# Redesigning a minibinder against a dynein light chain

The target was the dynein light chain of *Hexamita inflata*.

Target sequence: MTQADVKELYERIPKHIGVAGFIIFTDEGVKIESSFQDEETFKYRKEILQFALTSRAAIQDIDPNNELHYLRVRSDRREYICIPRDKYFIIVITLPDKIQELKKMGVEKKDK

Starting binder sequence: GLTEEDVQDILDGFQEAFEIVFEDILEELEEEGEEGDEEEIEEIRREMEAFLAEVIANLEARLREMLEEQ

Structure prediction before any mutation:
């Protein structure tokens, strides 16, 4: 499968139900896979990876017998779910405003 | 280098990440729209499952290509 075929698949990510995309990094910051464009992926690598590493260290520092299972950071327009694995981080990004749109459509009985 | 064990670990983590995300979205939708929304929520669930299945299959193929190229 070519990169063009994969990119076409990732463009079908169901953003209308609140999924923006995903990224997989190594602990050292090497991209394994991303559904985002390279520029956006590099921005996420810098900020999210550092935050995830710091959070994992903090949990283990607080209680050495504990492990970070996953990290959830929600902002107004994006939510980041980050799962640490042995050598990798799996990051999924969601769109809370799209999720709220879906809730309003169900509650308001489709006034449009 | 990427190993066979790494490929499986990535796939397992990827599935877990999306299951967490999908459960959260479905729970938020269910909290407000109780009765009249069940069909819409089920359609969303089917979309999520179809998307996840397709992306996992593609991710596995790409990871195994990486494994073979090293």
């Amino acid at each position: 499968m070519t990169q063009a075929d994969v990119k076409e698949l990732y463009e079908r990510i169901p953003k209308h139900i609140g999924v923006a995309g995903f990224i997989i990094f190594t602990d050292e910051g090497v991209k394994i896979e991303s559904s985002f464009q390279d520029e956006e992926t590099f921005k996420y690598r810098k900020e999210i990876l550092q935050f995830a590493l710091t959070s994992r260290a903090a949990i283990q520092d607080i209680d050495p017998n504990n492990e970070l299972h996953y990290l959830r950071v929600r902002s107004d327009r994006r939510e980041y779910i980050c799962i640490p694995r042995d050598k990798y981080f799996i990051i999924v990004i969601t769109l809370p405003d799209k999720i709220q749109e879906l809730k309003k459509m169900g509650v308001e009985k489709k006034d449009k | 280098g990427l190993t066979e064990e790494d490929v499986q670990d990535i796939l397992d983590g990827f599935q877990e990440a999306f299951e967490i995300v999908f459960e959260d979205i479905l729970e938020e939708l269910e909290e407000e729209g109780e009765e009249g929304d069940e069909e819409e929520i089920e359609e969303i669930r089917r979309e999520m499952e179809a998307f996840l299945a397709e992306v996992i299959a593609n991710l596995e193929a790409r990871l195994r290509e990486m494994l073979e190229e090293q």

All structures and effects on binding described here were computed, not measured.

## 1. Mutant E65->Q + M66->Q

Placing E65->Q + M66->Q near the end of the binder's second helix left predicted binding about the same. Binder E65 had only grazed target M1, so it had little to lose. Binder M66 had rested against target I32, which the more polar glutamine hardly reached. The starting design was retained.

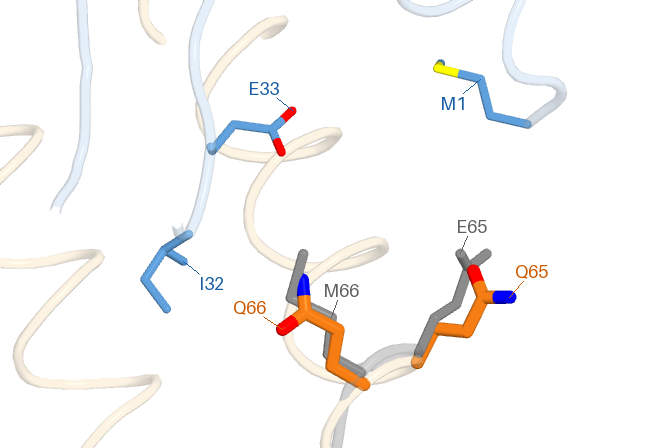
E65->Q + M66->Q is shown near target M1, I32 and E33, with old side chains gray, new ones orange and target residues blue. Here and below, any dashes link polar atoms that lie close in one sampled model; the text goes by what most predictions agree on, which may be fewer bonds.

## 2. Mutant E40->Q + V55->L

E40->Q + V55->L brought a predicted gain and became the best design so far. In the second helix, binder V55 had packed against target F22, whereas the longer leucine met L9 and Y10 on a target helix. Binder Q40 gave up a salt bridge to target K110. Better hydrophobic packing was a plausible cause, although neither replacement was tested alone.

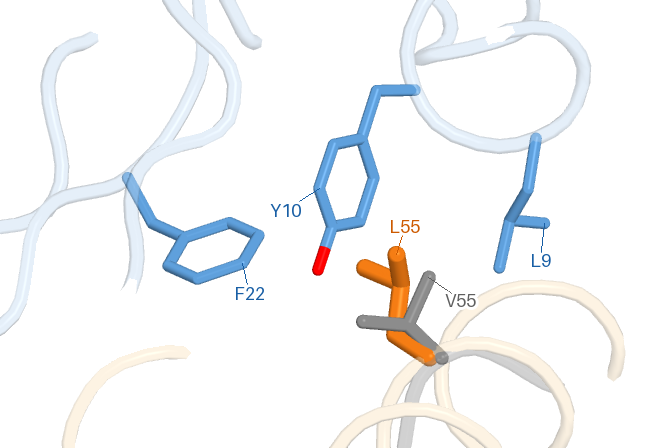
V55->L is shown with target L9, Y10 and F22.

## 3. Mutant E28->Y + E47->Q

The prediction hardly moved with E28->Y + E47->Q, and neither was kept. Binder E28, in the first helix, had formed a salt bridge with target R74 and touched I99. Tyrosine lost the bridge but lay along target I99, Q100 and K103, perhaps an even trade. Binder Q47 lost a hydrogen bond to target H16.

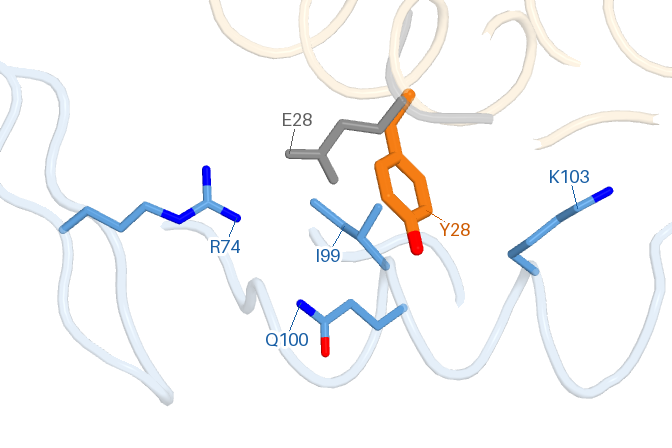
E28->Y appears beside target R74, I99, Q100 and K103.

## 4. Mutant A17->K + L55->T

A large predicted loss followed A17->K + L55->T. Binder K17 still touched target I83, but put a long, charged side chain where a methyl group had met a hydrophobic strand. Binder T55 left target L9 and Y10 for F22, the partner of the earlier valine. Both replacements brought polarity to nonpolar surfaces, so either could have been responsible.

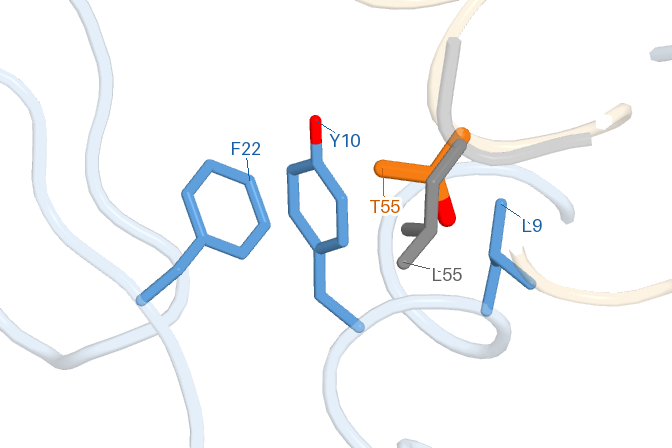
L55->T is drawn with target L9, Y10 and F22.

## 5. Mutant F14->V + E34->S

F14->V + E34->S gave neither a predicted gain nor a loss and was set aside. The smaller binder V14 kept target I90 and exchanged F22 for I24, while binder L55 picked up target F22. This repacking may have compensated for the missing ring. In the binder's loop, S34 only brushed target K110, against which the glutamate had rested.

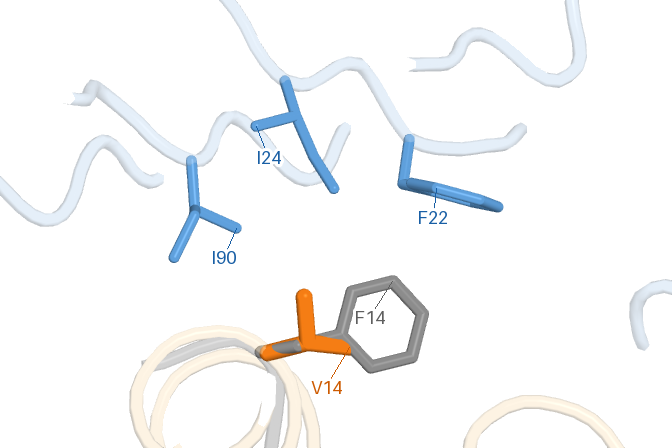
F14->V is shown among target F22, I24 and I90.

## 6. Mutant F18->I + E34->V

With F18->I + E34->V, predicted binding stayed level and the best design so far stood. Binder I18 held on to target V92 and traded F22 for I17, suggesting that another hydrophobic side chain could serve here. Binder V34 made no lasting contact, so the loop's contact with target K110 appeared dispensable.

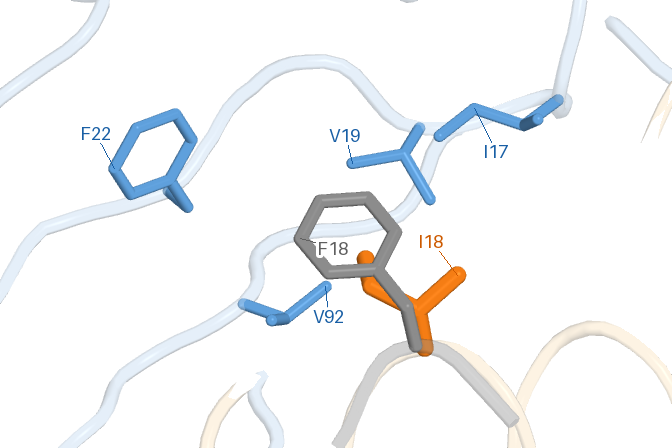
F18->I appears with target I17, V19, F22 and V92.

## 7. Mutant I10->E + D24->Y

I10->E + D24->Y caused a large predicted loss. Binder I10 had packed against target I24 and Y88; glutamate stayed with Y88 but lost I24. Binder Y24 gave up a salt bridge to target R72, though it hydrogen-bonded to R74 and E79. The cost probably came from placing charge on a hydrophobic patch, breaking the ion pair, or both.

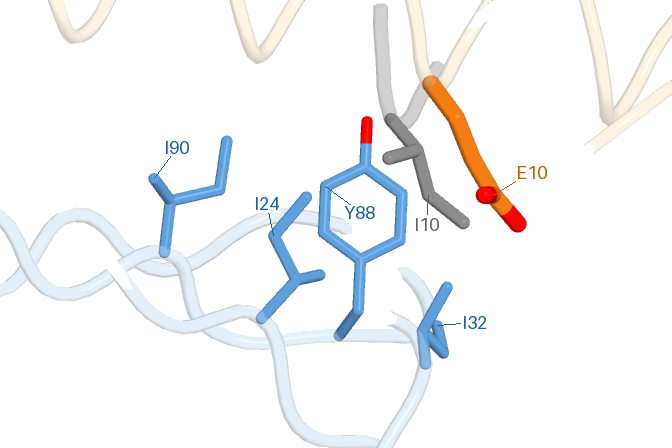
I10->E is shown near target I24, I32, Y88 and I90.

## 8. Mutant E47->G + N58->A

No clear change was predicted for E47->G + N58->A, which was not adopted. Binder G47 lost the hydrogen bond to target H16. Binder A58 still touched target M1, but no longer packed against L9 or bonded to Y10. These hydrogen bonds may have been worth little, as often happens when water competes for the same groups.

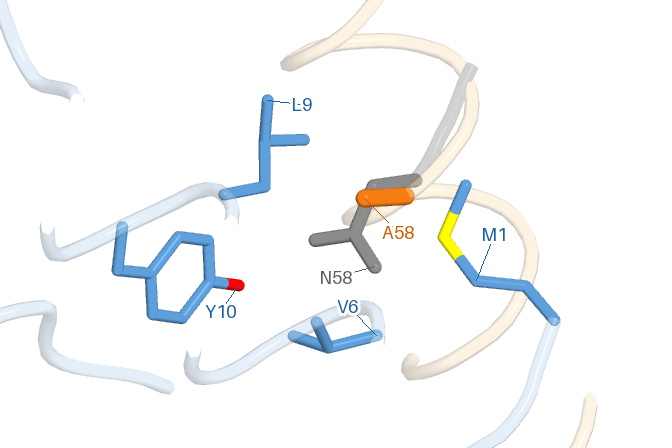
N58->A is drawn beside target M1, V6, L9 and Y10.

## 9. Mutant D9->L + V21->A

A predicted gain made D9->L + V21->A the best design so far. Binder D9 had formed a salt bridge with target R85 and a hydrogen bond to the backbone of D86; leucine merely skimmed both residues. Binder A21 likewise drew back from target I81, V92 and T94.

These weakened contacts did not explain the gain. However, binder A17 now reached target V92 and binder I20 reached target I81, so the first helix may have settled more comfortably against the strands.

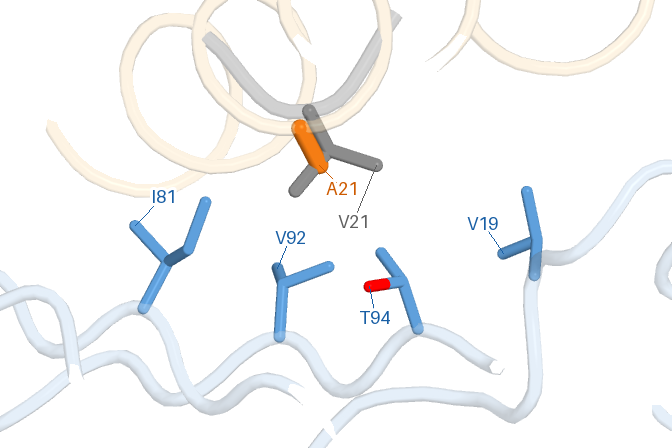
V21->A is shown with target V19, I81, V92 and T94.

## 10. Mutant E28->Q + N58->A

E28->Q + N58->A produced a predicted gain, and both replacements were carried forward. Binder Q28 stayed against target I99, replaced the salt bridge to R74 with a hydrogen bond, and added another to the backbone of P96. Unlike glutamate, glutamine can donate a hydrogen bond to a backbone carbonyl.

Binder A58 again touched only target M1. Its presence in the neutral mutant 8 pointed toward Q28 as the cause, but the differing backgrounds left this unproven.

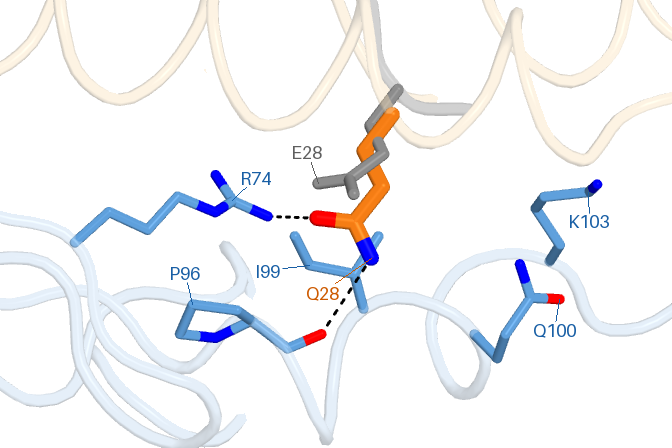
E28->Q appears among target R74, P96, I99, Q100 and K103.

## 11. Mutant A17->D + F51->H

The predicted loss from A17->D + F51->H was large. Binder D17 gained a salt bridge to target R85, yet its charge lay against the hydrophobic I83 and I90. Binder F51 had spanned target L9, R12, I13 and I17, whereas the more polar histidine met only I13 and P14. The new bridge apparently could not offset stripping water from a charge, losing packing, or both.

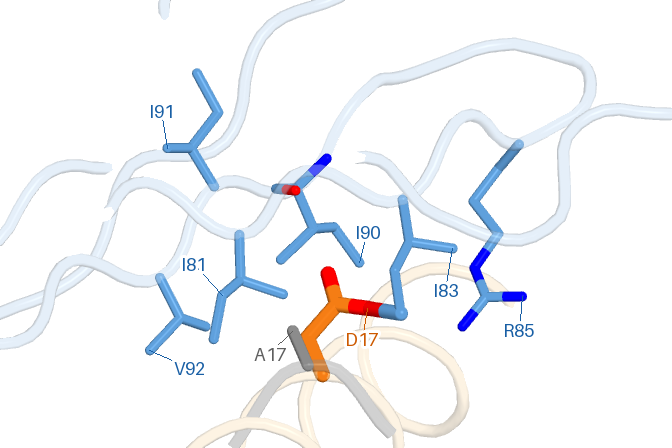
A17->D is shown near target I81, I83, R85, I90 and V92.

## 12. Mutant F18->M + I25->Y

F18->M + I25->Y led to a predicted loss. Binder M18 retained target I17 and V92 but lost V19 and F22. Binder Y25 kept target I99 and moved from G18 to L102, while nearby binder Q28 lost both hydrogen bonds. The ring may have been too bulky for the space beside the target's glycine, although the methionine could also have contributed.

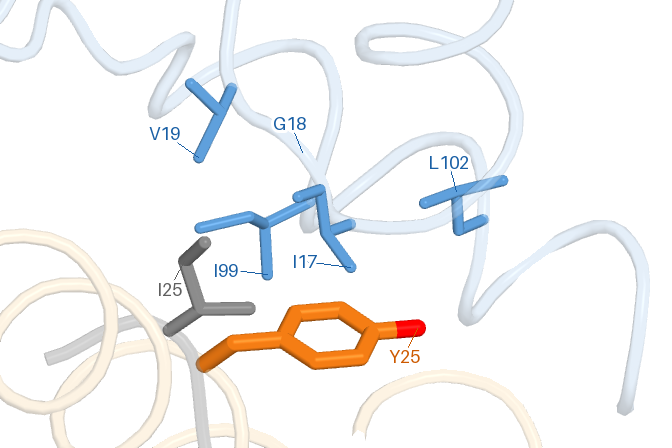
I25->Y is drawn with target I17, G18, V19, I99 and L102.

## 13. Mutant E32->A + F51->E

For E32->A + F51->E, the result was a predicted loss. Binder A32 could not keep the glutamate's hydrogen bond to target Q100. Binder E51 made only glancing contact with target R12, I13, H16 and I17. A carboxylate was probably a poor substitute for a phenyl ring against these isoleucines, even with an arginine nearby.

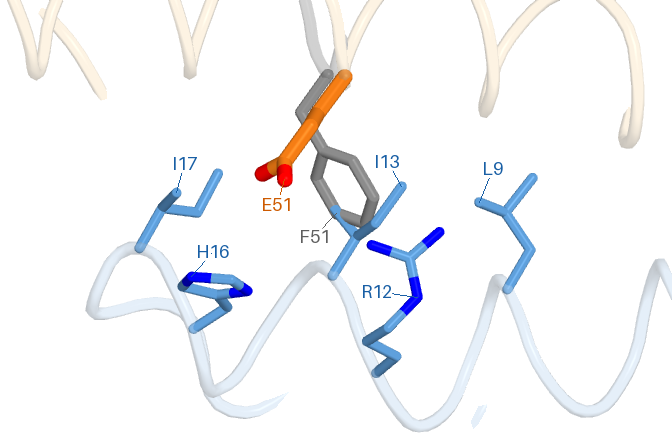
F51->E appears beside target L9, R12, I13, H16 and I17.

## 14. Mutant L9->M + E16->I

L9->M + E16->I made little difference to predicted binding and was not kept. Binder M9 rested against target D86. Binder I16 lost a hydrogen bond to target H69, a salt bridge to R85 and most of the packing against I83. Either those contacts mattered little or the methionine made up for them.

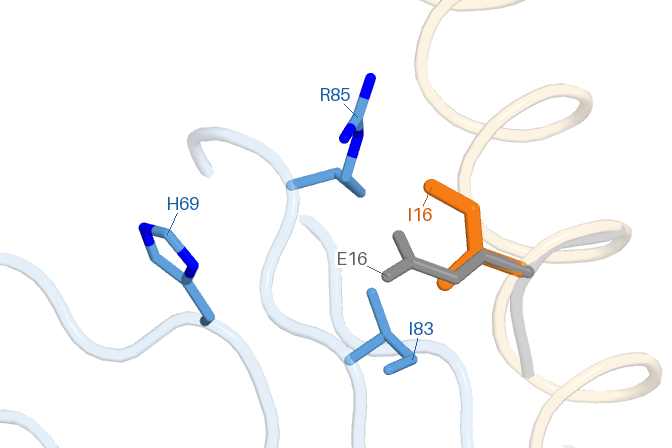
E16->I is shown with target H69, I83 and R85.

## 15. Mutant I25->W + L29->Q

A predicted loss accompanied I25->W + L29->Q. Like the earlier tyrosine, binder W25 touched target I99 and L102 but not G18, and binder Q28 again lost its hydrogen bonds to target R74 and P96. The repetition suggested that large rings disturbed this region. Binder Q29 also surrendered the leucine's packing against target I99 and K103, offering a second explanation.

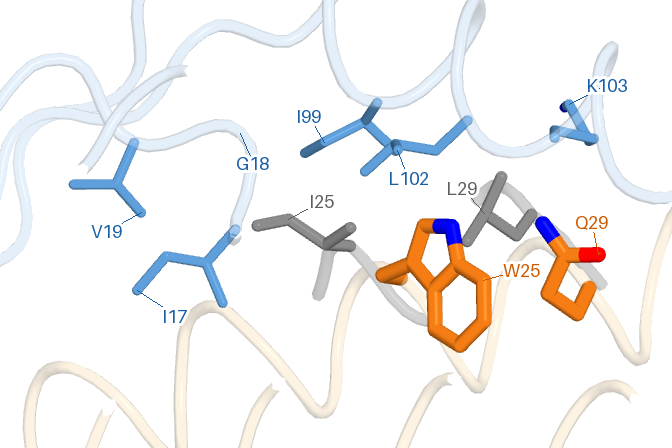
I25->W + L29->Q is drawn near target G18, I99, L102 and K103.

## 16. Mutant F14->I + Q28->Y

F14->I + Q28->Y registered a predicted loss. Binder I14 preserved contact with target F22 and I90 and added I24. Binder Y28 lay along target I99, Q100 and K103, without bonding to R74 or P96. Tyrosine had been tolerated in mutant 3, but there it replaced glutamate. Here it displaced a possibly better-fitting glutamine, making it the likelier cause.

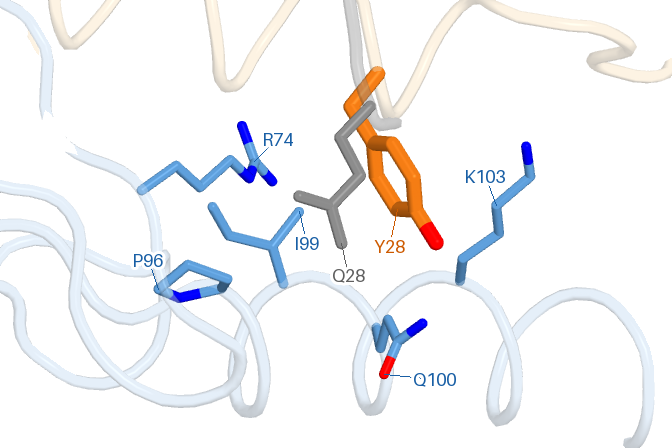
Q28->Y appears with target R74, P96, I99, Q100 and K103.

## 17. Mutant L29->E + F51->W

L29->E + F51->W resulted in a large predicted loss. Binder E29 lost target I99 and only grazed L102 and K103, forming no salt bridge with the lysine. Binder W51, like histidine before it, touched target I13 and P14 but not L9, R12 or I17. Ring shape therefore seemed to matter, though its effect could not be separated from that of removing the leucine.

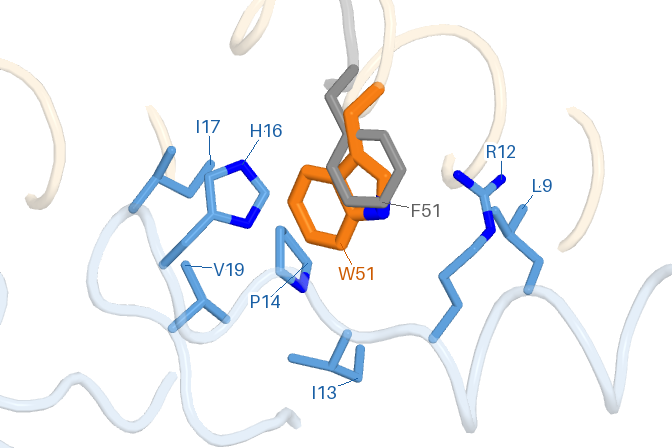
F51->W is shown among target L9, R12, I13, P14 and I17.

## The best design and what the target favored

Mutant 10 was the best design overall, with a large predicted gain over the start. It carried D9->L + V21->A + E28->Q + E40->Q + V55->L + N58->A.

Final binder sequence: GLTEEDVQLILDGFQEAFEIAFEDILEQLEEEGEEGDEEQIEEIRREMEAFLAELIAALEARLREMLEEQ

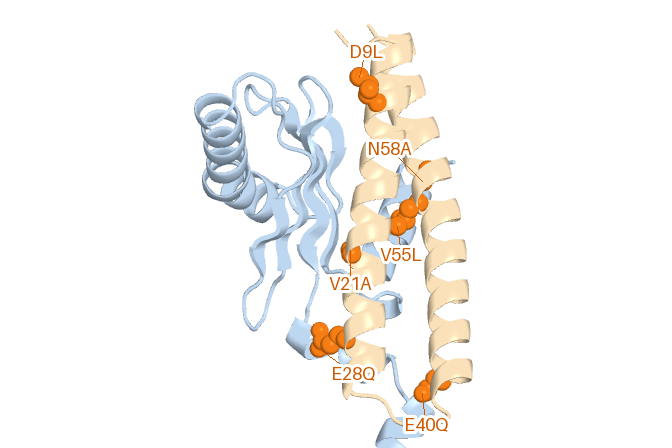
The final complex is shown with the target pale blue, the binder pale orange and the side chains that differ from the start as orange spheres.

The predictions favored a hydrophobic binder face with carefully sized side chains. On the first helix, binder I10, F14, A17 and F18 covered the target's strands, with alanine at 21 alongside, and positions 14 and 18 could accept some smaller hydrophobic residues. Binder I25 and L29 supplied aliphatic packing against target I99. On the second helix, phenylalanine at 51 and leucine at 55 best suited the target helix bearing L9 and I13.

Among polar contacts, the predictions favored glutamine at binder position 28, bonded to target R74 and P96, and possibly the salt bridge from binder D24 to target R72. Those from binder positions 9, 16, 40, 47 and 58 appeared expendable.

Because replacements came in pairs, these preferences remained inferences. Within that limit, the predictions favored avoiding charge at binder positions 10 and 17, large rings at 25, polar side chains at 29 and 55, and any polar or larger substitute for F51.